# Substitutions in a minibinder against EMC2

The target was ER membrane protein complex subunit 2 (EMC2) from leotiomyceta fungi, possibly a single domain of it.

Target sequence: MWRLANQKKPIHKRRVALLRSTGKAAEAVAGLTALLDFSPTDAEAWAELADVYLEQGLYAQSVYALEEVLLLSPNAWNIHARLGEIEYMAASTAAGGSDAATQKYAAESLKRFCRSIELCDDYLRGFYGLKLVTSFVLKNAGKWPRQKNDSAHSSSRDGAEDFALPDTATVERLGQLATEKLSEIVRRYTAKEAHWSGYDEAEIAAARELLAGEPAAVVR

Starting 90-residue minibinder: MTRAEIEEVIRFLKELKREVPPDVHNYDIVKSQITGLEALPEEDARHAAKRLLARAEGLEREAEEHPGTEFGPFAERFRELIALLRRVLA

The predicted pose of the binder on its target:
């Protein structure tokens, strides 16, 4: 039994690839779910399931699939950043259908990017995402429902809902931190410094474009 | 597994999440399972519940083998979760 199931895994993955290429997303989800029943530690399959969900705009399902990847690899800073990106997309497109849902997605997105940069302190996508979400929060928070008891947010974390946005001053500091780190990465990459040459040029170009809208005081 | 039974599991997990400190791995496990059970249709939620049962059984064994660990205070809660999941998956 075990040997037959293991021998069929490459066949199942090829079938899923065909289903995706022909636009049969529901059948691809079913195939990936069946695969994951036999191989629940297959991080690649979880990540593919997340992508299939995201292609359909199913943000909550995509988040779930990547959270399963994180249970397998808790320190994967790239997956934390990817979750931040998905939740930012959900917030920025108003996918939750209300200002309260948008606020929750933005708060989760911020938390994910913060975790990503804690785990990898020179991860460009983490700081890029942090800059995007902090800017989004500062621009839009006035439209959102007030969070309960901002002054007691520490005690509410012990017995309340999953998360709340930090205060405006903290969001501003996080955005400034992202700007400063992105500026450092771009400068050192452009100067061709050792240990700073491994970045993707397209991501560097995006960071330069983002920074072009910031005060010049932090650029060196 | 019916939507009502899924909601019963979700309620249990939400209560458990309030008991778990937010900076430990068990919090993330509980949070991800709530996300899945809330978002997934019934047939996919049954698959998620089966995986959660296996995970809960592992956590309960760890608590028994290493009672001084972060799992120790939650051993009884894991046993309650296991019993609930076995009932709804039967």
């Amino acid at each position: 039994m075990w040997r037959l199931a293991n021998q069929k895994k490459p066949i199942h993955k090829r079938r899923v690839a065909l289903l995706r290429s022909t636009g049969k997303a529901a059948e691809a989800v079913a195939g990936l779910t069946a695969l994951l029943d036999f191989s629940p530690t297959d991080a690649e399959a979880w990540a593919e399931l997340a992508d299939v969900y995201l292609e359909q705009g199913l943000y909550a399902q995509s988040v779930y699939a990547l959270e399963e990847v994180l249970l397998l690899s808790p320190n994967a800073w790239n997956i934390h950043a990817r979750l931040g990106e998905i939740e930012y997309m959900a917030a920025s497109t108003a996918a939750g259908g209300s200002d309260a849902a948008t606020q929750k997605y933005a708060a989760e997105s911020l938390k994910r990017f913060c975790r990503s940069i804690e785990l990898c302190d020179d991860y460009l996508r983490g700081f890029y995402g942090l800059k995007l979400v902090t800017s989004f929060v500062l621009k839009n928070a006035g439209k959102w429902p007030r969070q309960k008891n901002d002054s007691a947010h520490s005690s509410s974390r012990d017995g309340a809902e999953d998360f709340a946005l930090p205060d405006t001053a903290t969001v501003e500091r996080l955005g400034q931190l992202a700007t400063e780190k992105l500026s450092e990465i771009v400068r050192r990459y452009t100067a061709k410094e050792a240990h700073w040459s491994g970045y993707d040029e397209a991501e560097i170009a995006a960071a330069r474009e983002l920074l072009a809208g910031e005060p010049a005081a932090v650029v060196r | 597994m019916t939507r009502a039974e899924i909601e019963e599991v979700i309620r249990f997990l939400k209560e458990l999440k309030r008991e778990v400190p937010p900076d430990v791995h068990n919090y993330d496990i509980v949070k991800s399972q709530i996300t899945g059970l809330e978002a997934l249709p019934e047939e996919d939620a049954r698959h998620a519940a089966k995986r959660l049962l296996a995970r809960a059984e592992g956590l309960e064994r760890e608590a028994e083998e290493h009672p001084g660990t972060e799992f120790g205070p939650f051993a009884e809660r894991f046993r309650e979760l296991i019993a609930l999941l076995r009932r709804v998956l039967a």

The site was largely helical, mixing acidic target residues (D37, E67, E68, E108) with hydrophobic ones (W46, Y64, L71) beside an acidic loop. The binder met it mainly through helices 2 and 3. All structures and binding changes were computed, and none was confirmed by measurement.

## D44→F and A54→P

Together, D44→F and A54→P were predicted to weaken binding greatly. Binder D44 had only grazed the target, and A54 made no steady contact. The mutant could not be placed reliably. Proline lacks a backbone amide hydrogen and may have disrupted helix 3.

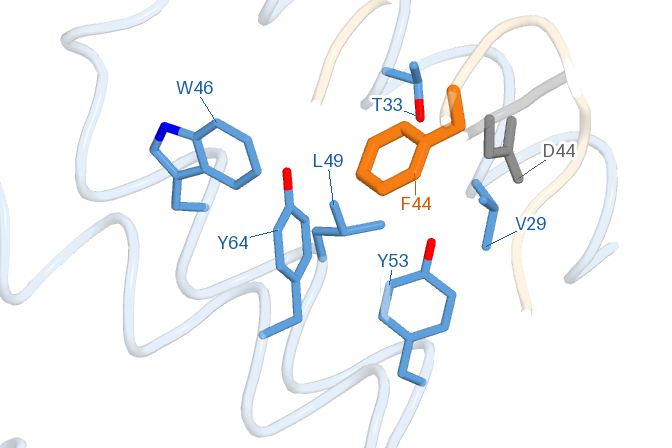
D44→F near target V29, T33 and Y53, with the old side chain gray, the new one orange and target residues blue. In every panel, a dashed line is a polar contact in that particular model; the text goes by what most predictions agree on, which may be fewer bonds.

## K17→D and L40→M

The K17→D, L40→M mutant engaged the modelled target far less strongly than the starting design, with no dependable binding position. Binder K17 had formed a salt bridge with target D162, which aspartate would tend to repel. Methionine may also have altered how binder position 40 rested against target Y64.

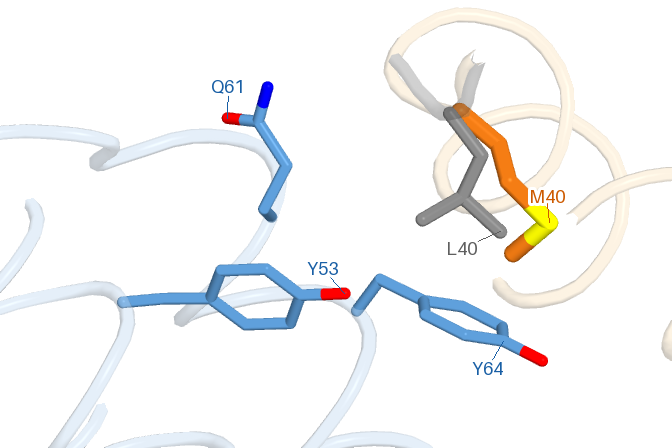
L40→M overlaid on the earlier pose, near target Y53, Q61 and Y64.

## T35→V and R51→W

With T35→V and R51→W, the binder was expected to bind much less strongly. Binder T35 had hydrogen-bonded to target E67, while R51 paired with target D37, lay against W46 and hydrogen-bonded to Y64. Neither replacement could reproduce those polar interactions, perhaps explaining why no trustworthy complex emerged.

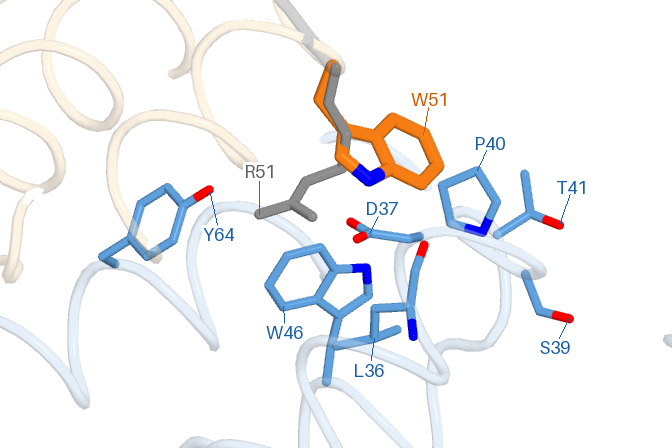
R51→W overlaid on the earlier pose, near target D37, W46 and Y64.

## P22→E and T35→H

The computed verdict on P22→E with T35→H was beneficial, making this the best design so far. Binder H35 kept the hydrogen bond to target E67 and leaned against that residue instead of Y64. Binder E22 sat near the like-charged target D162, so histidine seemed the likelier contributor, though neither substitution was tested alone.

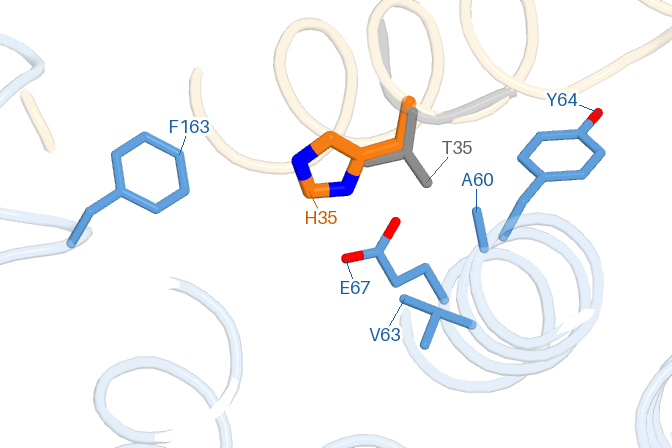
T35→H near target Y64 and E67.

## V20→Y, S32→H and H47→K

Combining V20→Y, S32→H and H47→K was predicted to weaken binding. Binder position 20 stayed off the interface. H32 reached more widely than serine, hydrogen-bonding to target E67 and E68, while K47 formed a salt bridge with target D37 but lost T33. However, binder Q33 and R55 both released target E68, and A39 no longer rested on Q61. The new contacts apparently displaced useful ones.

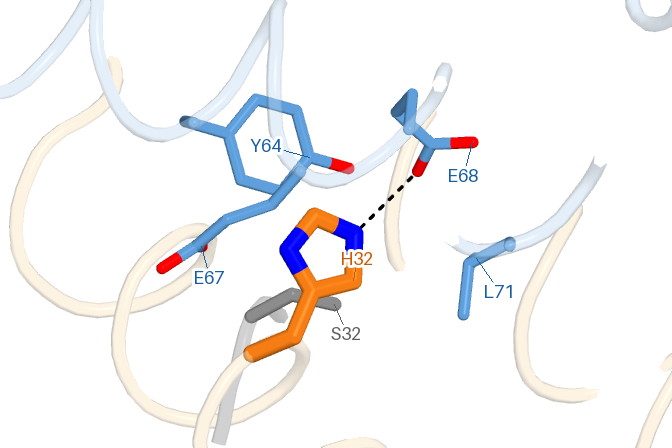
S32→H among target Y64, E67, E68 and L71.

## K17→R and D44→F

The K17→R, D44→F mutant bound less strongly in the model than the best design so far. Binder F44 settled against target V29, A30 and T33, while R17, like the lysine in the best design so far, only brushed the acidic loop. These contacts did not explain the decline.

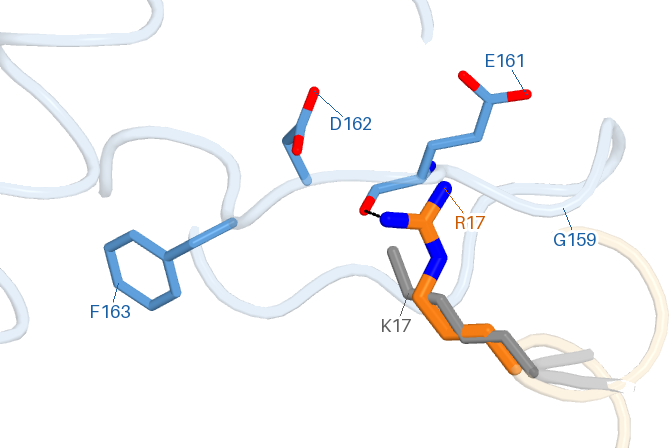
K17→R beside target E161 and D162.

## G36→R and H47→F

Given G36→R and H47→F, the binder was expected to hold much less tightly. Binder R36 formed salt bridges with target E67 and E68. F47 met target T33, W46 and Y64, giving up the hydrogen bond to D37. The binder shifted, gaining contacts with target Q61 but losing its hold on L71 and the hydrogen bonds from binder Q33 and H35. The added bulk may have forced this move.

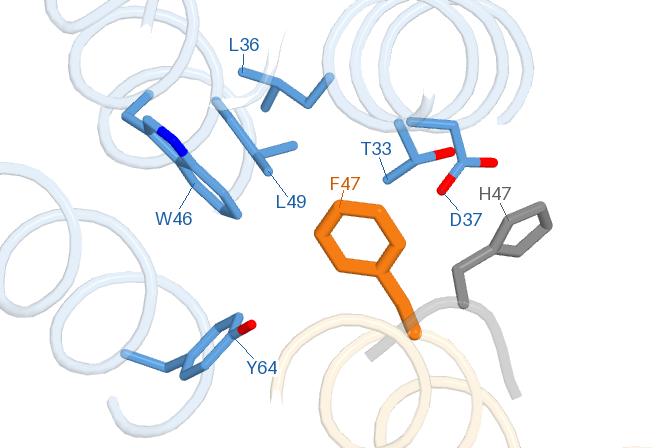
H47→F near target T33, D37, W46 and Y64.

## P21→E and Y27→H

P21→E with Y27→H was computed to be detrimental. Binder position 21 made no steady contact either way. Binder Y27 had hydrogen-bonded to target D162, which the shorter histidine scarcely reached, a plausible cause of the loss.

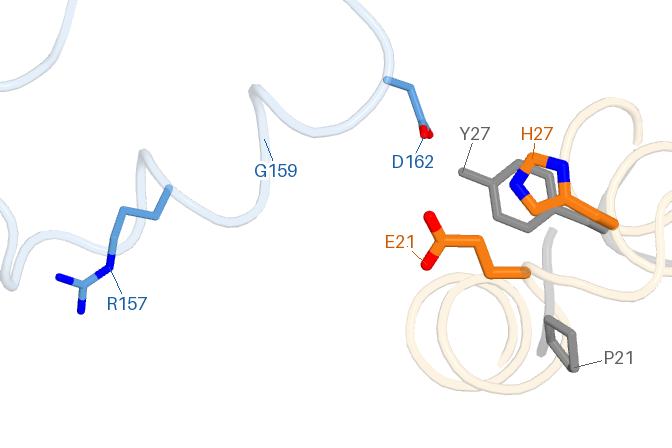
Y27→H and P21→E with target R157, G159 and D162.

## E22→Q, S32→A and L40→F

The combination of E22→Q, S32→A and L40→F was predicted to weaken binding sharply. Binder Q22 removed a like-charge pairing, A32 still touched target E67, and F40 spread from target Y64 to Y53 and Q61. The contacts offered no clear explanation, although the ring may have fitted poorly.

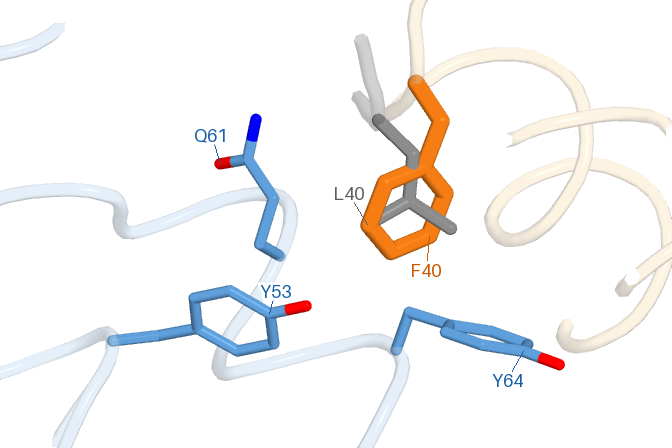
L40→F near target Y53, Q61 and Y64.

## K17→R, V24→T and D44→F

The K17→R, V24→T, D44→F mutant engaged the modelled target more strongly and became the best design so far. Binder F44 again covered target V29, A30 and T33, but R17 now formed a salt bridge with target E161. Only V24→T separated this from the earlier K17→R, D44→F mutant. Since binder position 24 made no steady contact, threonine may have helped indirectly, through the shape of its loop.

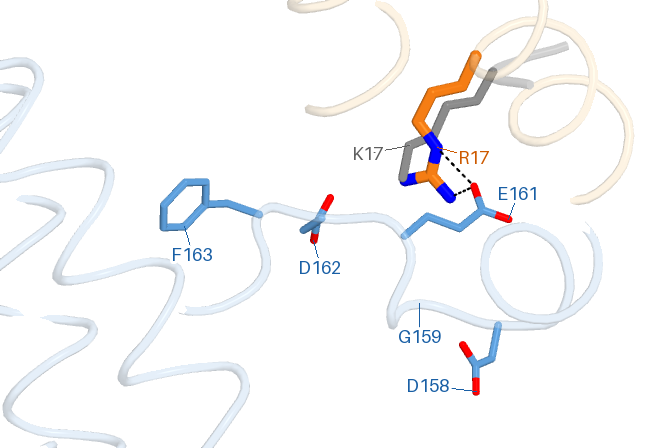
K17→R beside target D158, E161 and D162.

## R17→V and K31→V

With R17→V and K31→V, much weaker binding was expected, and the binder's placement became uncertain. Binder R17 and K31 had formed salt bridges with target E161 and E108, respectively. Losing these probably outweighed any relief from the positive target residues K111 and R112 near K31.

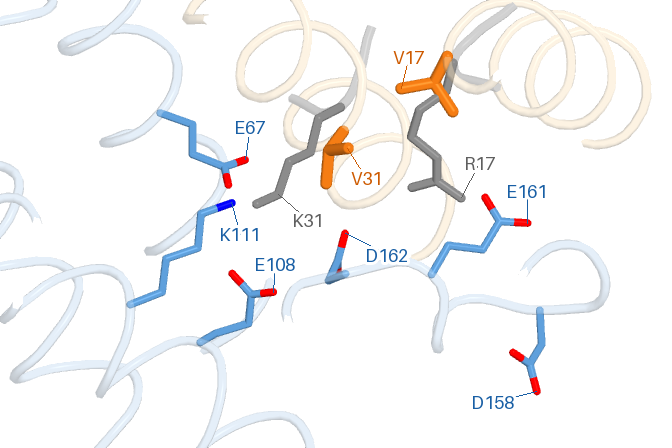
K31→V and R17→V overlaid on the earlier pose, with target E108, K111 and E161.

## N26→L and F71→Y

The calculations judged N26→L with F71→Y beneficial, and it became the best design so far. Neither binder position touched the target steadily, before or after, so contacts could not explain the gain. Leucine's preference for helices might have steadied helix 2.

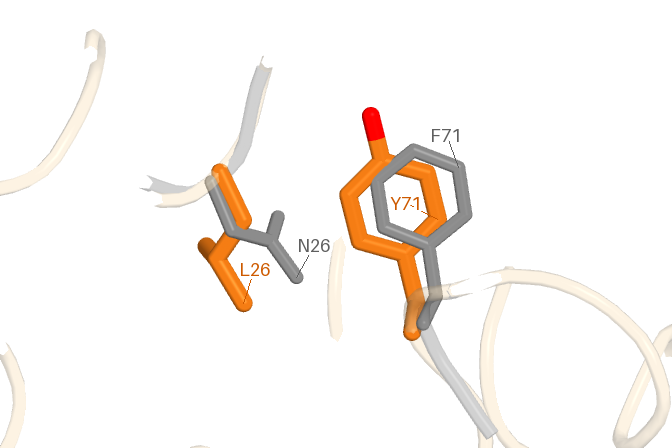
N26→L and F71→Y, with no target residue close enough to draw.

## G36→T and H47→N

G36→T with H47→N was predicted to weaken binding severely, leaving no credible placement. Binder G36 had lain just beside target Y64, where branched threonine may not have fitted. Asparagine may also have failed to match how binder H47 lay against target T33 and hydrogen-bonded to D37.

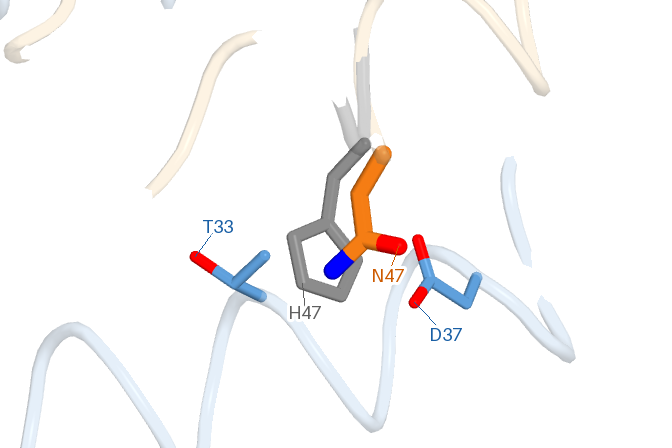
H47→N overlaid on the earlier pose, near target T33 and D37.

## I29→T, Q33→E and H47→R

The I29→T, Q33→E, H47→R mutant had far lower predicted affinity than the best design so far and could not be positioned reliably. Threonine offered less hydrophobic surface to target L71, glutamate replaced a hydrogen-bond donor to target E68 with a like charge, and arginine displaced the histidine at target D37. Any could have contributed.

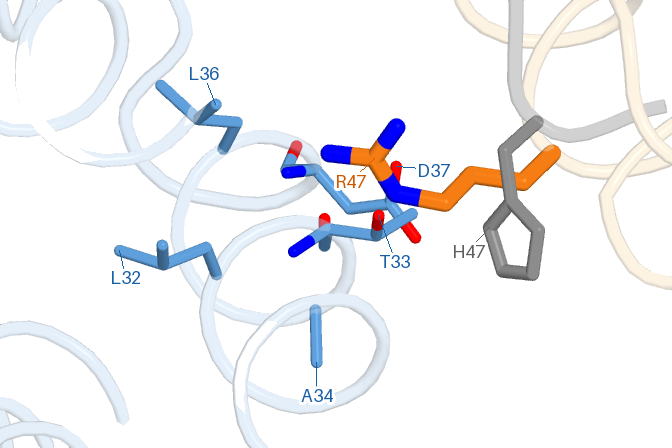
H47→R overlaid on the earlier pose, near target T33 and D37.

## E22→R, K31→I and A48→L

Carrying E22→R, K31→I and A48→L, the binder was expected to bind far more weakly. Binder R22 only skimmed the acidic loop, while L48 gained contact with target Y64 and L40 with Q61. Binder I31 lost the salt bridge to target E108 and the contact with F163, probably the greater cost.

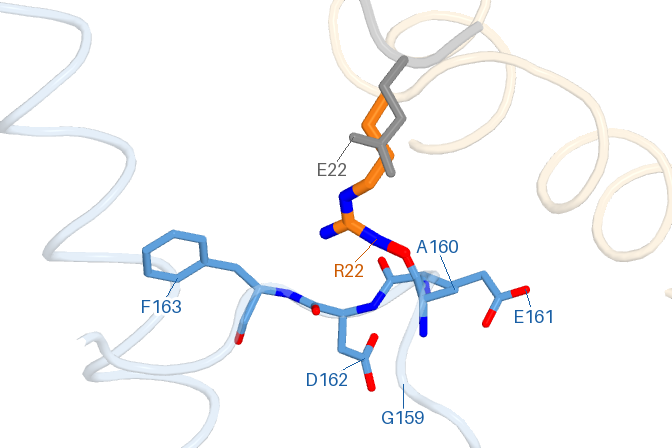
E22→R beside target A160, E161 and D162.

## E22→P and F44→E

The computed effect of E22→P with F44→E was negligible, and the pair was not kept. Binder position 22 made no steady contact either way. E44 traded the ring's contacts with target V29, A30 and T33 for a hydrogen bond to Y53, suggesting that phenylalanine was not essential.

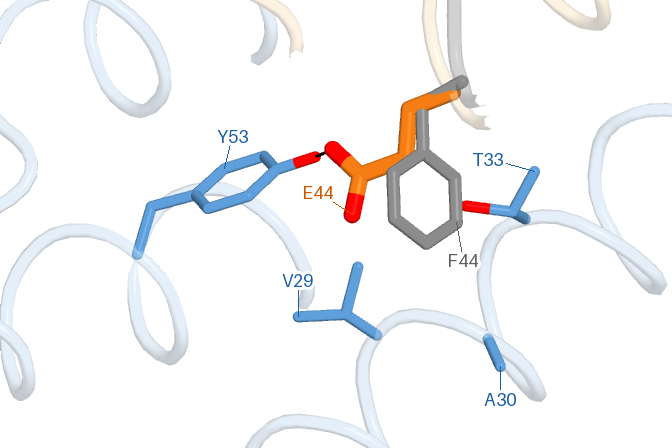
F44→E near target V29, A30, T33 and Y53.

## What the target wants from a binder

The best design overall carried K17→R, P22→E, V24→T, N26→L, T35→H, D44→F and F71→Y. Its interface was modelled with confidence, and its predicted binding far exceeded that of the start.

Final sequence: MTRAEIEEVIRFLKELRREVPEDTHLYDIVKSQIHGLEALPEEFARHAAKRLLARAEGLEREAEEHPGTEYGPFAERFRELIALLRRVLA

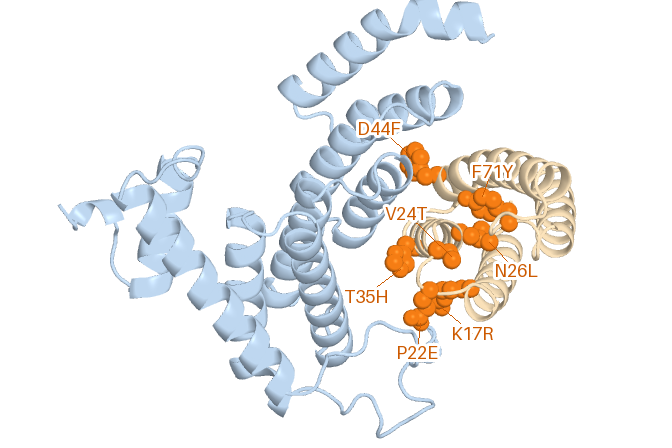
The final complex, with the target pale blue, the binder pale orange and changed side chains as orange spheres.

The predictions favored positive binder residues facing the target's acids: R17 at E161, K31 at E108, R51 at D37 and R55 at E68. They also favored hydrogen-bond donors, with binder Q33 at target E68, H35 at E67 and H47 at D37. Modest nonpolar side chains completed the interface: binder I29 against target L71, A39 against A60 and Q61, and L40 against Y64. Position 44 appeared to accept either a ring or glutamate.

Because substitutions came in groups, the cautions are inferences. The predictions favored keeping binder S32 and G36 small, retaining Y27 and H47, and avoiding proline within helix 3, acids facing target acids, and hydrophobic replacements for salt bridges. Extra contacts did not ensure better predicted binding, especially when established ones were lost.